Student: How can a small helical binder grip a surface that mixes exposed aromatic rings with charged side chains, many of them acidic? That is the problem posed by the NlpE-like protein from Sphingobacterium.

The target sequence is: MKILNIGLSLLIFATACQQKDKKKDDQAQMGSDTTSVAAAIAENGTYQYLKNGDTISLIIAIDGDRVHGDLNYNWKEKDRNVGHIDGILKDGILLADYTFASEGQQSVRQVAFKFSKNRAVEGFGDMEEKGGKMSFVASDKLAYDEKFVLEKLSQ

The starting minibinder is: SQLEALRQAIRRFHYAKKKKKRELGKKIIAMAQETYENEMKGKMTEEQRDRFFELMDEMREAYEQGTGEAFKRVLEKIIYDFHKAE

The predicted pose of the binder on its target:
């Protein structure tokens, strides 16, 4: 007695599209931060974790403080999350909405990545449900676990 | 703490491939029940305790269906409710 996931996934997709124009406004006031070249740590391209046939691929395009791209978790036993990200990069940290398909369903959750030279590390913290999405309770208090480092591919 | 151990377990679950997710999921169900009994029950209202049992049922169902993302989402809700009760 299971609900058909396909119809629900389409509704989730529509919901995910509404999220985010707003974030950048919060900080135009601190424009002096843009003179620091430290903001050039994250780069366009693909950051990939690869171990024993398992991959995590984060593919990003940066436009000012906005980032769009893809995030795919692909395990060799064909357990996969595939989807898109859309978020804001600030102080080397991408905080994004991840709209993805897993197990025949679409979902939206926040993800976070901390960038350093040629590396990205995913952030973890407690999550709460807000408006049908799982969001970080405190996005400024995330743990970045270096067991699963994504390394930038030479492209 | 047992709650912190649950936070660590969700990270391992997130990065685990399917066979390991099944193994970890069984352990996580037990860990969540133990955390409730040993650390959280006395800090929760009756309404919070009722919600815990409801979420545990959802988590067990997601485990039985093999839906790892649903399992993770329910576990995240349980951890949030425990956090609020701390």
């Amino acid at each position: 007695m299971k609900i058909l996931n396909i119809g629900l996934s389409l509704l989730i997709f529509a919901t995910a599209c509404q999220q985010k124009d707003k974030k950048k406004d919060d900080q135009a006031q601190m424009g002096s931060d843009t003179t620091s070249v430290a903001a050039a740590i994250a780069e366009n391209g693909t950051y990939q974790y690869l171990k024993n046939g398992d991959t995590i691929s984060l593919i990003i395009a940066i436009d000012g403080d906005r980032v769009h791209g893809d995030l795919n978790y692909n395990w060799k036993e064909k357990d996969r999350n595939v989807g898109h990200i859309d978020g804001i990069l600030k102080d080397g940290i991408l905080l994004a909405d991840y709209t993805f398909a897993s197990e025949g369903q679409q979902s939206v959750r926040q993800v976070a990545f901390k960038f350093s030279k040629n590396r990205a590390v995913e952030g973890f913290g407690d999550m709460e449900e807000k408006g049908g999405k799982m969001s970080f309770v405190a996005s400024d208090k995330l743990a970045y676990d270096e067991k699963f480092v994504l390394e930038k591919l030479s492209q | 703490s047992q709650l912190e151990a649950l936070r660590q377990a969700i990270r391992r679950f997130h990065y685990a491939k399917k066979k390991k997710k099944r193994e970890l999921g069984k352990k996580i169900i037990a860990m969540a029940q133990e955390t409730y009994e040993n650390e959280m029950k006395g800090k929760m209202t009756e309404e919070q305790r009722d919600r815990f049992f409801e979420l545990m049922d959802e988590m067990r169902e997601a485990y039985e269906q093999g839906t790892g993302e649903a399992f993770k989402r329910v576990l995240e809700k349980i951890i949030y409710d425990f956090h609020k009760a701390e």

Tutor: It has to cover greasy patches without burying charges that lack partners. Every structure and binding effect here is computed rather than measured, and may be mistaken.

Student: What happens with the binder mutations K17Y and G68A?

Tutor: They are predicted to weaken binding greatly, so the starting design remains the current lead. Binder Lys17 forms a salt bridge with target Asp54, and binder Gly68 has a backbone hydrogen bond to target Glu103. The mutant cannot be placed reliably. Added bulk at either position could be responsible.

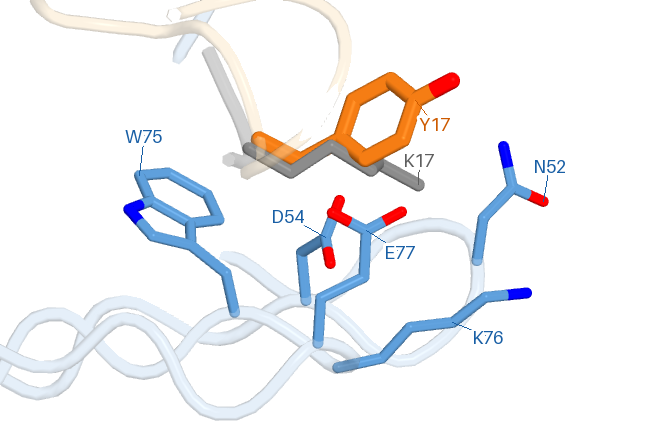
K17Y overlaid on the earlier pose, with the old side chain gray, the new one orange, and target residues including Asp54, Trp75 and Glu77 blue. In every panel, a dashed line is a polar contact in that particular model; the text follows the consensus of the predictions, so the two can differ.

Student: And K18R?

Tutor: It comes out ahead in the prediction and becomes the current lead. Binder Arg18 keeps lysine's backbone hydrogen bond to target Glu77 but no longer rests against target Asp79. Those contacts don't explain the gain.

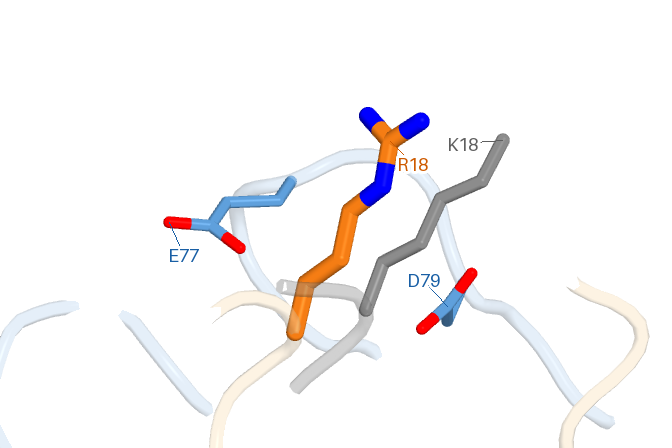
K18R beside target Glu77 and Asp79.

Student: What about adding A70M and K72R in helix 4?

Tutor: The pair is predicted to diminish binding and is dropped. Binder Ala70 grazes target Glu103, whereas methionine finds no lasting partner. Binder Lys72 already lies near target Arg109, and arginine presses against it, possibly increasing repulsion between positive charges.

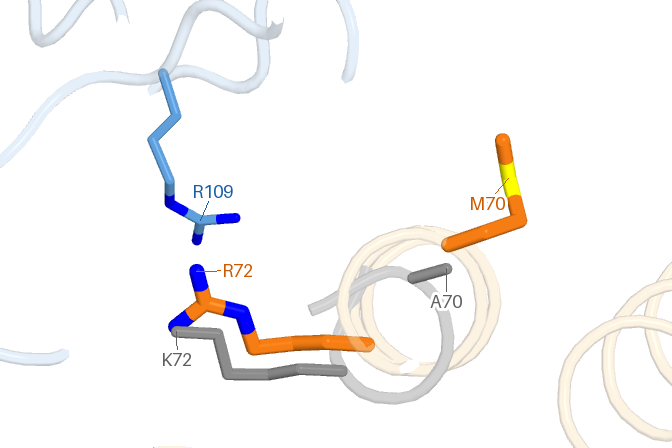
K72R and A70M with target Arg109.

Student: How does K17G fare?

Tutor: It is predicted to boost binding and is carried forward. In the lead it replaces, the binder's loop residue Lys17 leans on target Asp54, while glycine only brushes target Trp75 and Glu77. Backbone freedom may suit this loop better than a long side chain.

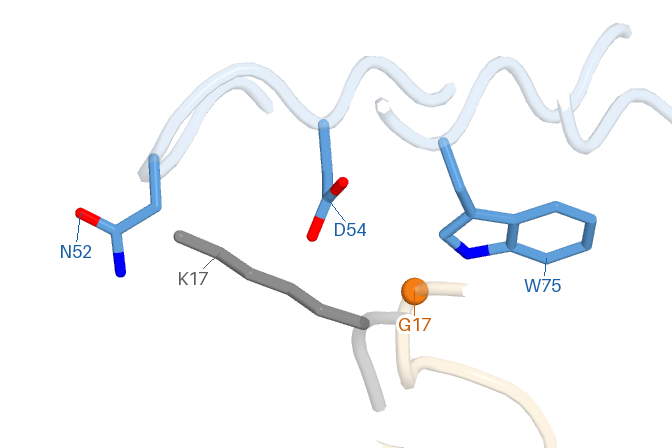
K17G near target Asn52, Asp54 and Trp75.

Student: What do Y15I and K21D do together?

Tutor: This mutant falls far behind in the prediction, with no dependable binding arrangement. Binder Tyr15, in helix 1, nestles against target Ile56, Phe124 and Phe148 and hydrogen-bonds to Glu122. Isoleucine lacks both ring and hydroxyl. Binder Lys21 pairs with target Asp79, which aspartate could repel. Either change might account for the loss.

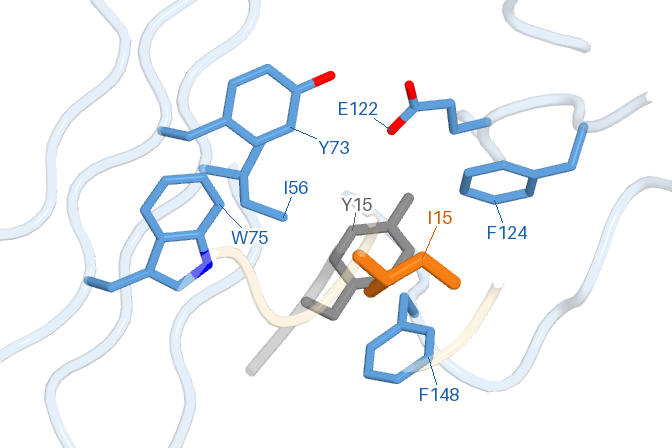
Y15I overlaid on the earlier pose, among target Ile56, Glu122, Phe124 and Phe148.

Student: And K21L alone?

Tutor: It is predicted to destabilize the complex severely, so lysine stays. Leucine cannot form the salt bridge from helix 2 to target Asp79, and the mutant's placement is uncertain. This single mutation suggests that positive charge matters beside that acidic stretch.

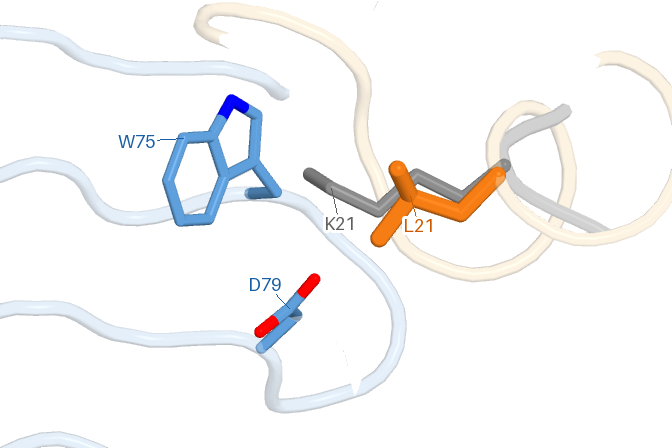
K21L overlaid on the earlier pose, beside target Trp75 and Asp79.

Student: What about R7K with E69L?

Tutor: Predicted binding weakens sharply, and neither is kept. Binder Lys7 preserves the salt bridge to target Asp126. Binder Leu69 still touches target Phe100 and reaches Tyr73, but loses glutamate's hydrogen bond to target Asn81 and salt bridge to Arg109. Those polar losses are a plausible cause, though the mutations aren't separated.

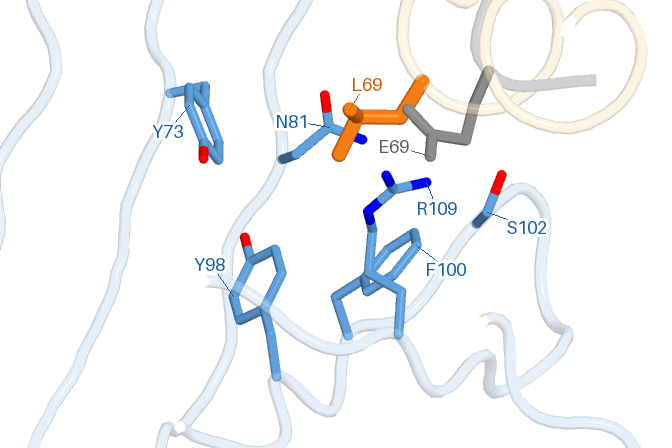
E69L among target Tyr73, Asn81, Phe100 and Arg109.

Student: How do E76W and H83K compare with the current lead?

Tutor: They come out behind in the prediction. Binder Trp76 spreads over target Phe124 through Met127 but gives up glutamate's salt bridge with target Arg109, and binder Tyr15 loses contact with target Phe124. Binder Lys83 loses histidine's faint touch on target Val137. Covering more surface apparently fails to repay these losses.

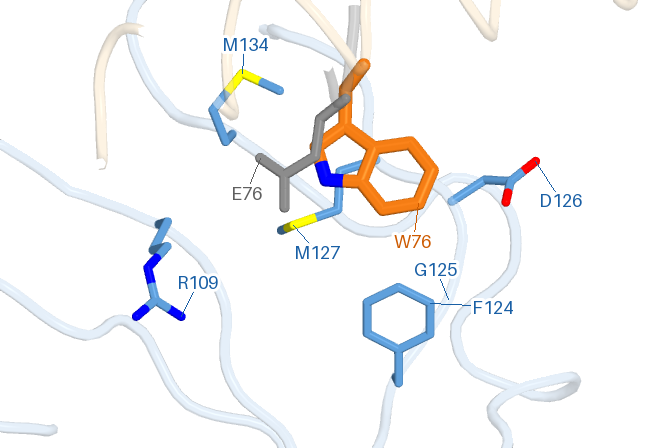
E76W with target Arg109, Phe124, Met127 and Met134.

Student: And R11V with K72W?

Tutor: That combination is predicted to diminish binding greatly and is set aside. Binder Arg11 lies against target Phe124, which valine may be too short to reach. Tryptophan removes a like charge near target Arg109 but adds considerable bulk. Without a trustworthy model of the complex, the cause stays open.

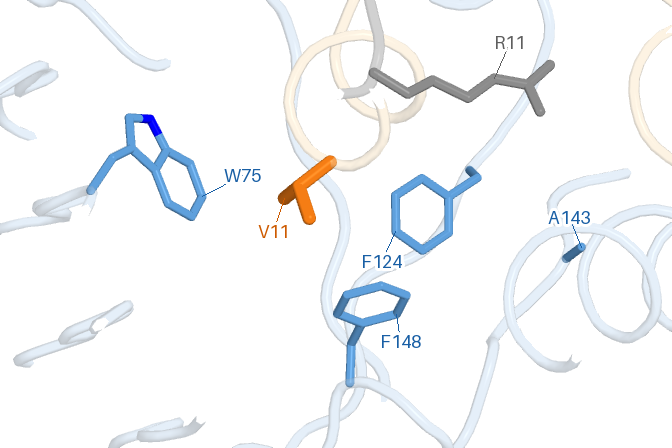
R11V with target Trp75, Phe124 and Phe148.

Student: What follows from R73A and K77R?

Tutor: The complex is predicted to be strongly destabilized, so the current lead stands. Binder Arg77 maintains the salt bridge to target Glu129, but Ala73 loses arginine's hydrogen bond to target Ser107 and its contact with Met134. Binder Arg18 also loses its backbone bond. Shortening residue 73 seems the likelier cause, though it isn't tested alone.

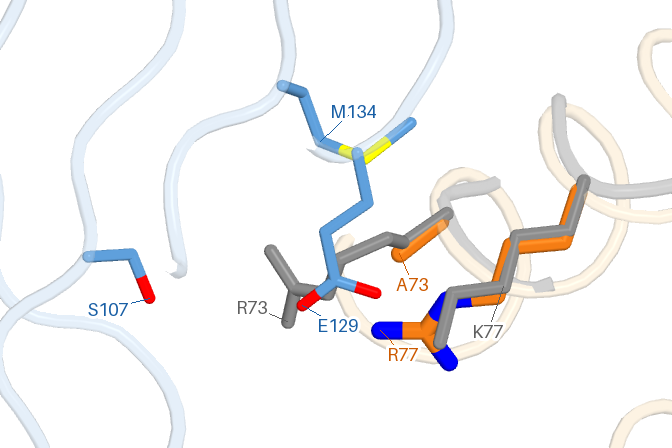
R73A and K77R near target Ser107, Glu129 and Met134.

Student: What about R12E and T67R?

Tutor: They are predicted to strengthen binding, and both join the current lead. Binder position 12 has no persistent contact before or after. In the binder's loop, Arg67 settles against target Glu103, which threonine only skims, and binder Glu69 and Ala70 gain backbone hydrogen bonds to that residue. The start of helix 4 may be better seated, but either mutation could contribute.

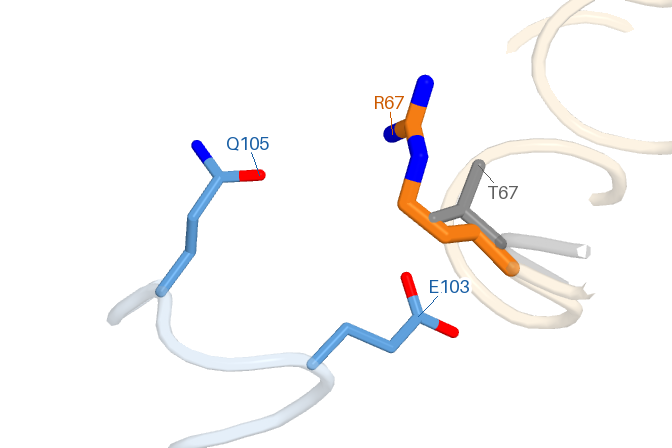
T67R beside target Glu103 and Gln105.

Student: What if R18K restores the original lysine?

Tutor: Predicted binding is essentially unchanged, so arginine stays. Both side chains lie against target Glu77 and Asp79. Arginine's earlier advantage seems to depend on the surrounding sequence.

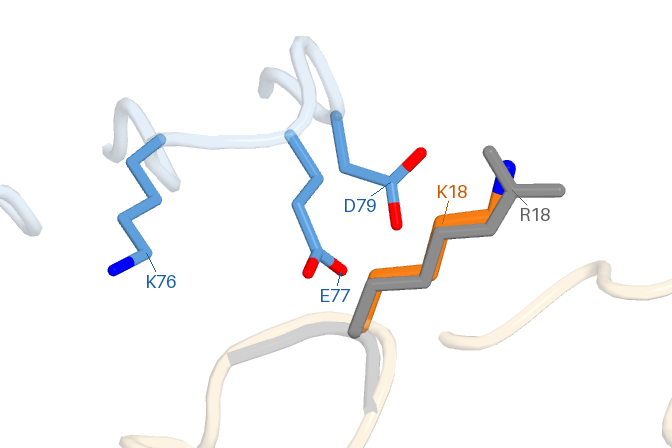
R18K near target Lys76, Glu77 and Asp79.

Student: And R18K together with R67K?

Tutor: This mutant comes out level in the prediction and isn't adopted. Binder Lys18 keeps contact with target Glu77, adding a backbone hydrogen bond there while leaving Asp79. Binder Lys67 meets target Glu103 as arginine does. Both swaps conserve charge, which may explain the tolerance.

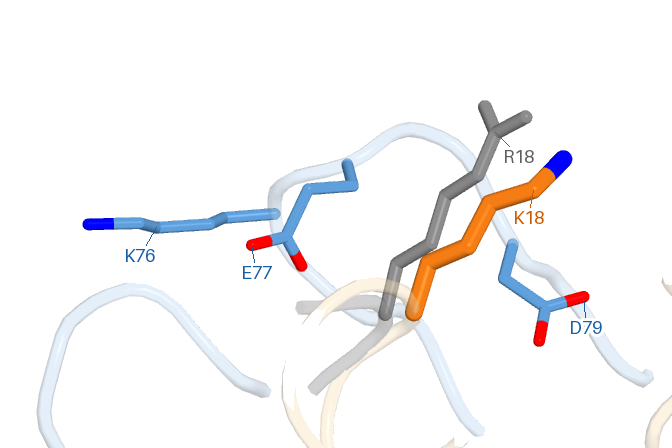
R18K in the double mutant, with target Lys76, Glu77 and Asp79.

Student: What does K77L do?

Tutor: It makes little difference to predicted binding, and lysine is retained. Binder Leu77 keeps contact with target Met134 but loses the salt bridge to Glu129. Binder Arg73 picks up that bridge, perhaps compensating.

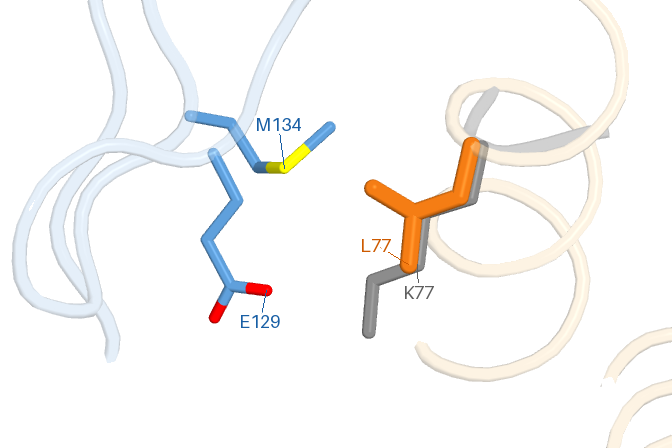
K77L beside target Glu129 and Met134.

Student: How about R18N with D81V?

Tutor: Together they are predicted to stabilize the complex, and both are kept. Binder Asn18 trades contact with target Glu77 and Asp79 for a hydrogen bond to the backbone of target Lys76. Binder position 81 has no regular partner either way. Elsewhere, binder Glu12 gains a salt bridge to target Lys147 and contact with Phe148, while binder His14 gains a backbone hydrogen bond to target Trp75. Helix 1 may fit more closely, though neither mutation earns the credit alone.

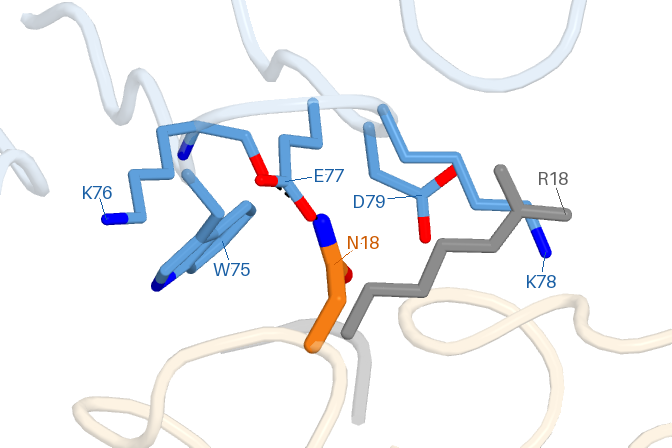
R18N beside the target stretch from Trp75 to Asp79.

Student: And E12Y?

Tutor: Binding holds about steady in the prediction, so glutamate stays. Binder Tyr12 replaces the salt bridge to target Lys147 with a hydrogen bond and still lies against Lys147 and Phe148. Negative charge appears optional here.

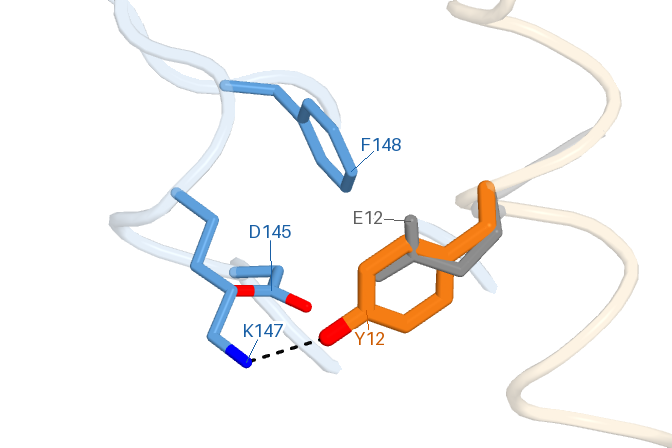
E12Y near target Asp145, Lys147 and Phe148.

Student: Which design is best overall?

Tutor: The one carrying R12E, K17G, K18N, T67R and D81V relative to the start. It comes out far ahead of that design in the prediction, with a confidently modelled interface.

Its sequence is: SQLEALRQAIREFHYAGNKKKRELGKKIIAMAQETYENEMKGKMTEEQRDRFFELMDEMREAYEQGRGEAFKRVLEKIIYVFHKAE

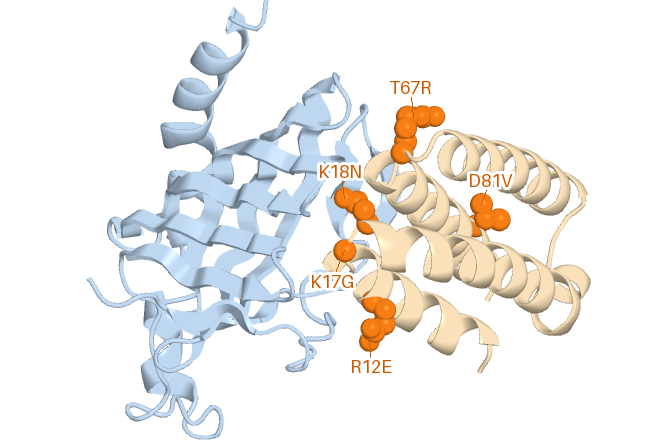
The final complex, with the target pale blue, the binder pale orange and side chains that differ from the start as orange spheres.

Student: So what does this target want from a binder?

Tutor: The predictions favor binder Arg11, His14 and Tyr15 covering the aromatic patch around target Phe124, with tyrosine's hydroxyl reaching target Glu122. Further along the binder, they favor glycine at 17, a polar residue at 18 and lysine at 21. In the final model that lysine rests on target Trp75 instead of pairing with Asp79, so its long chain may matter alongside its charge.

Around helix 4, they favor a long positive side chain at binder 67 beside target Glu103, glutamates at 69 and 76 facing target Asn81 and Arg109, and arginine at 73 against target Met134. Binder position 12 tolerates tyrosine, and 77 tolerates leucine.

The clearest thing to avoid is leucine at binder 21. Evidence from paired mutations, which is less certain, also argues against extra bulk at 17, 68, 70 or 72, shorter side chains at 11, 15 or 73, and exchanging either of those helix 4 glutamates for a hydrophobic residue.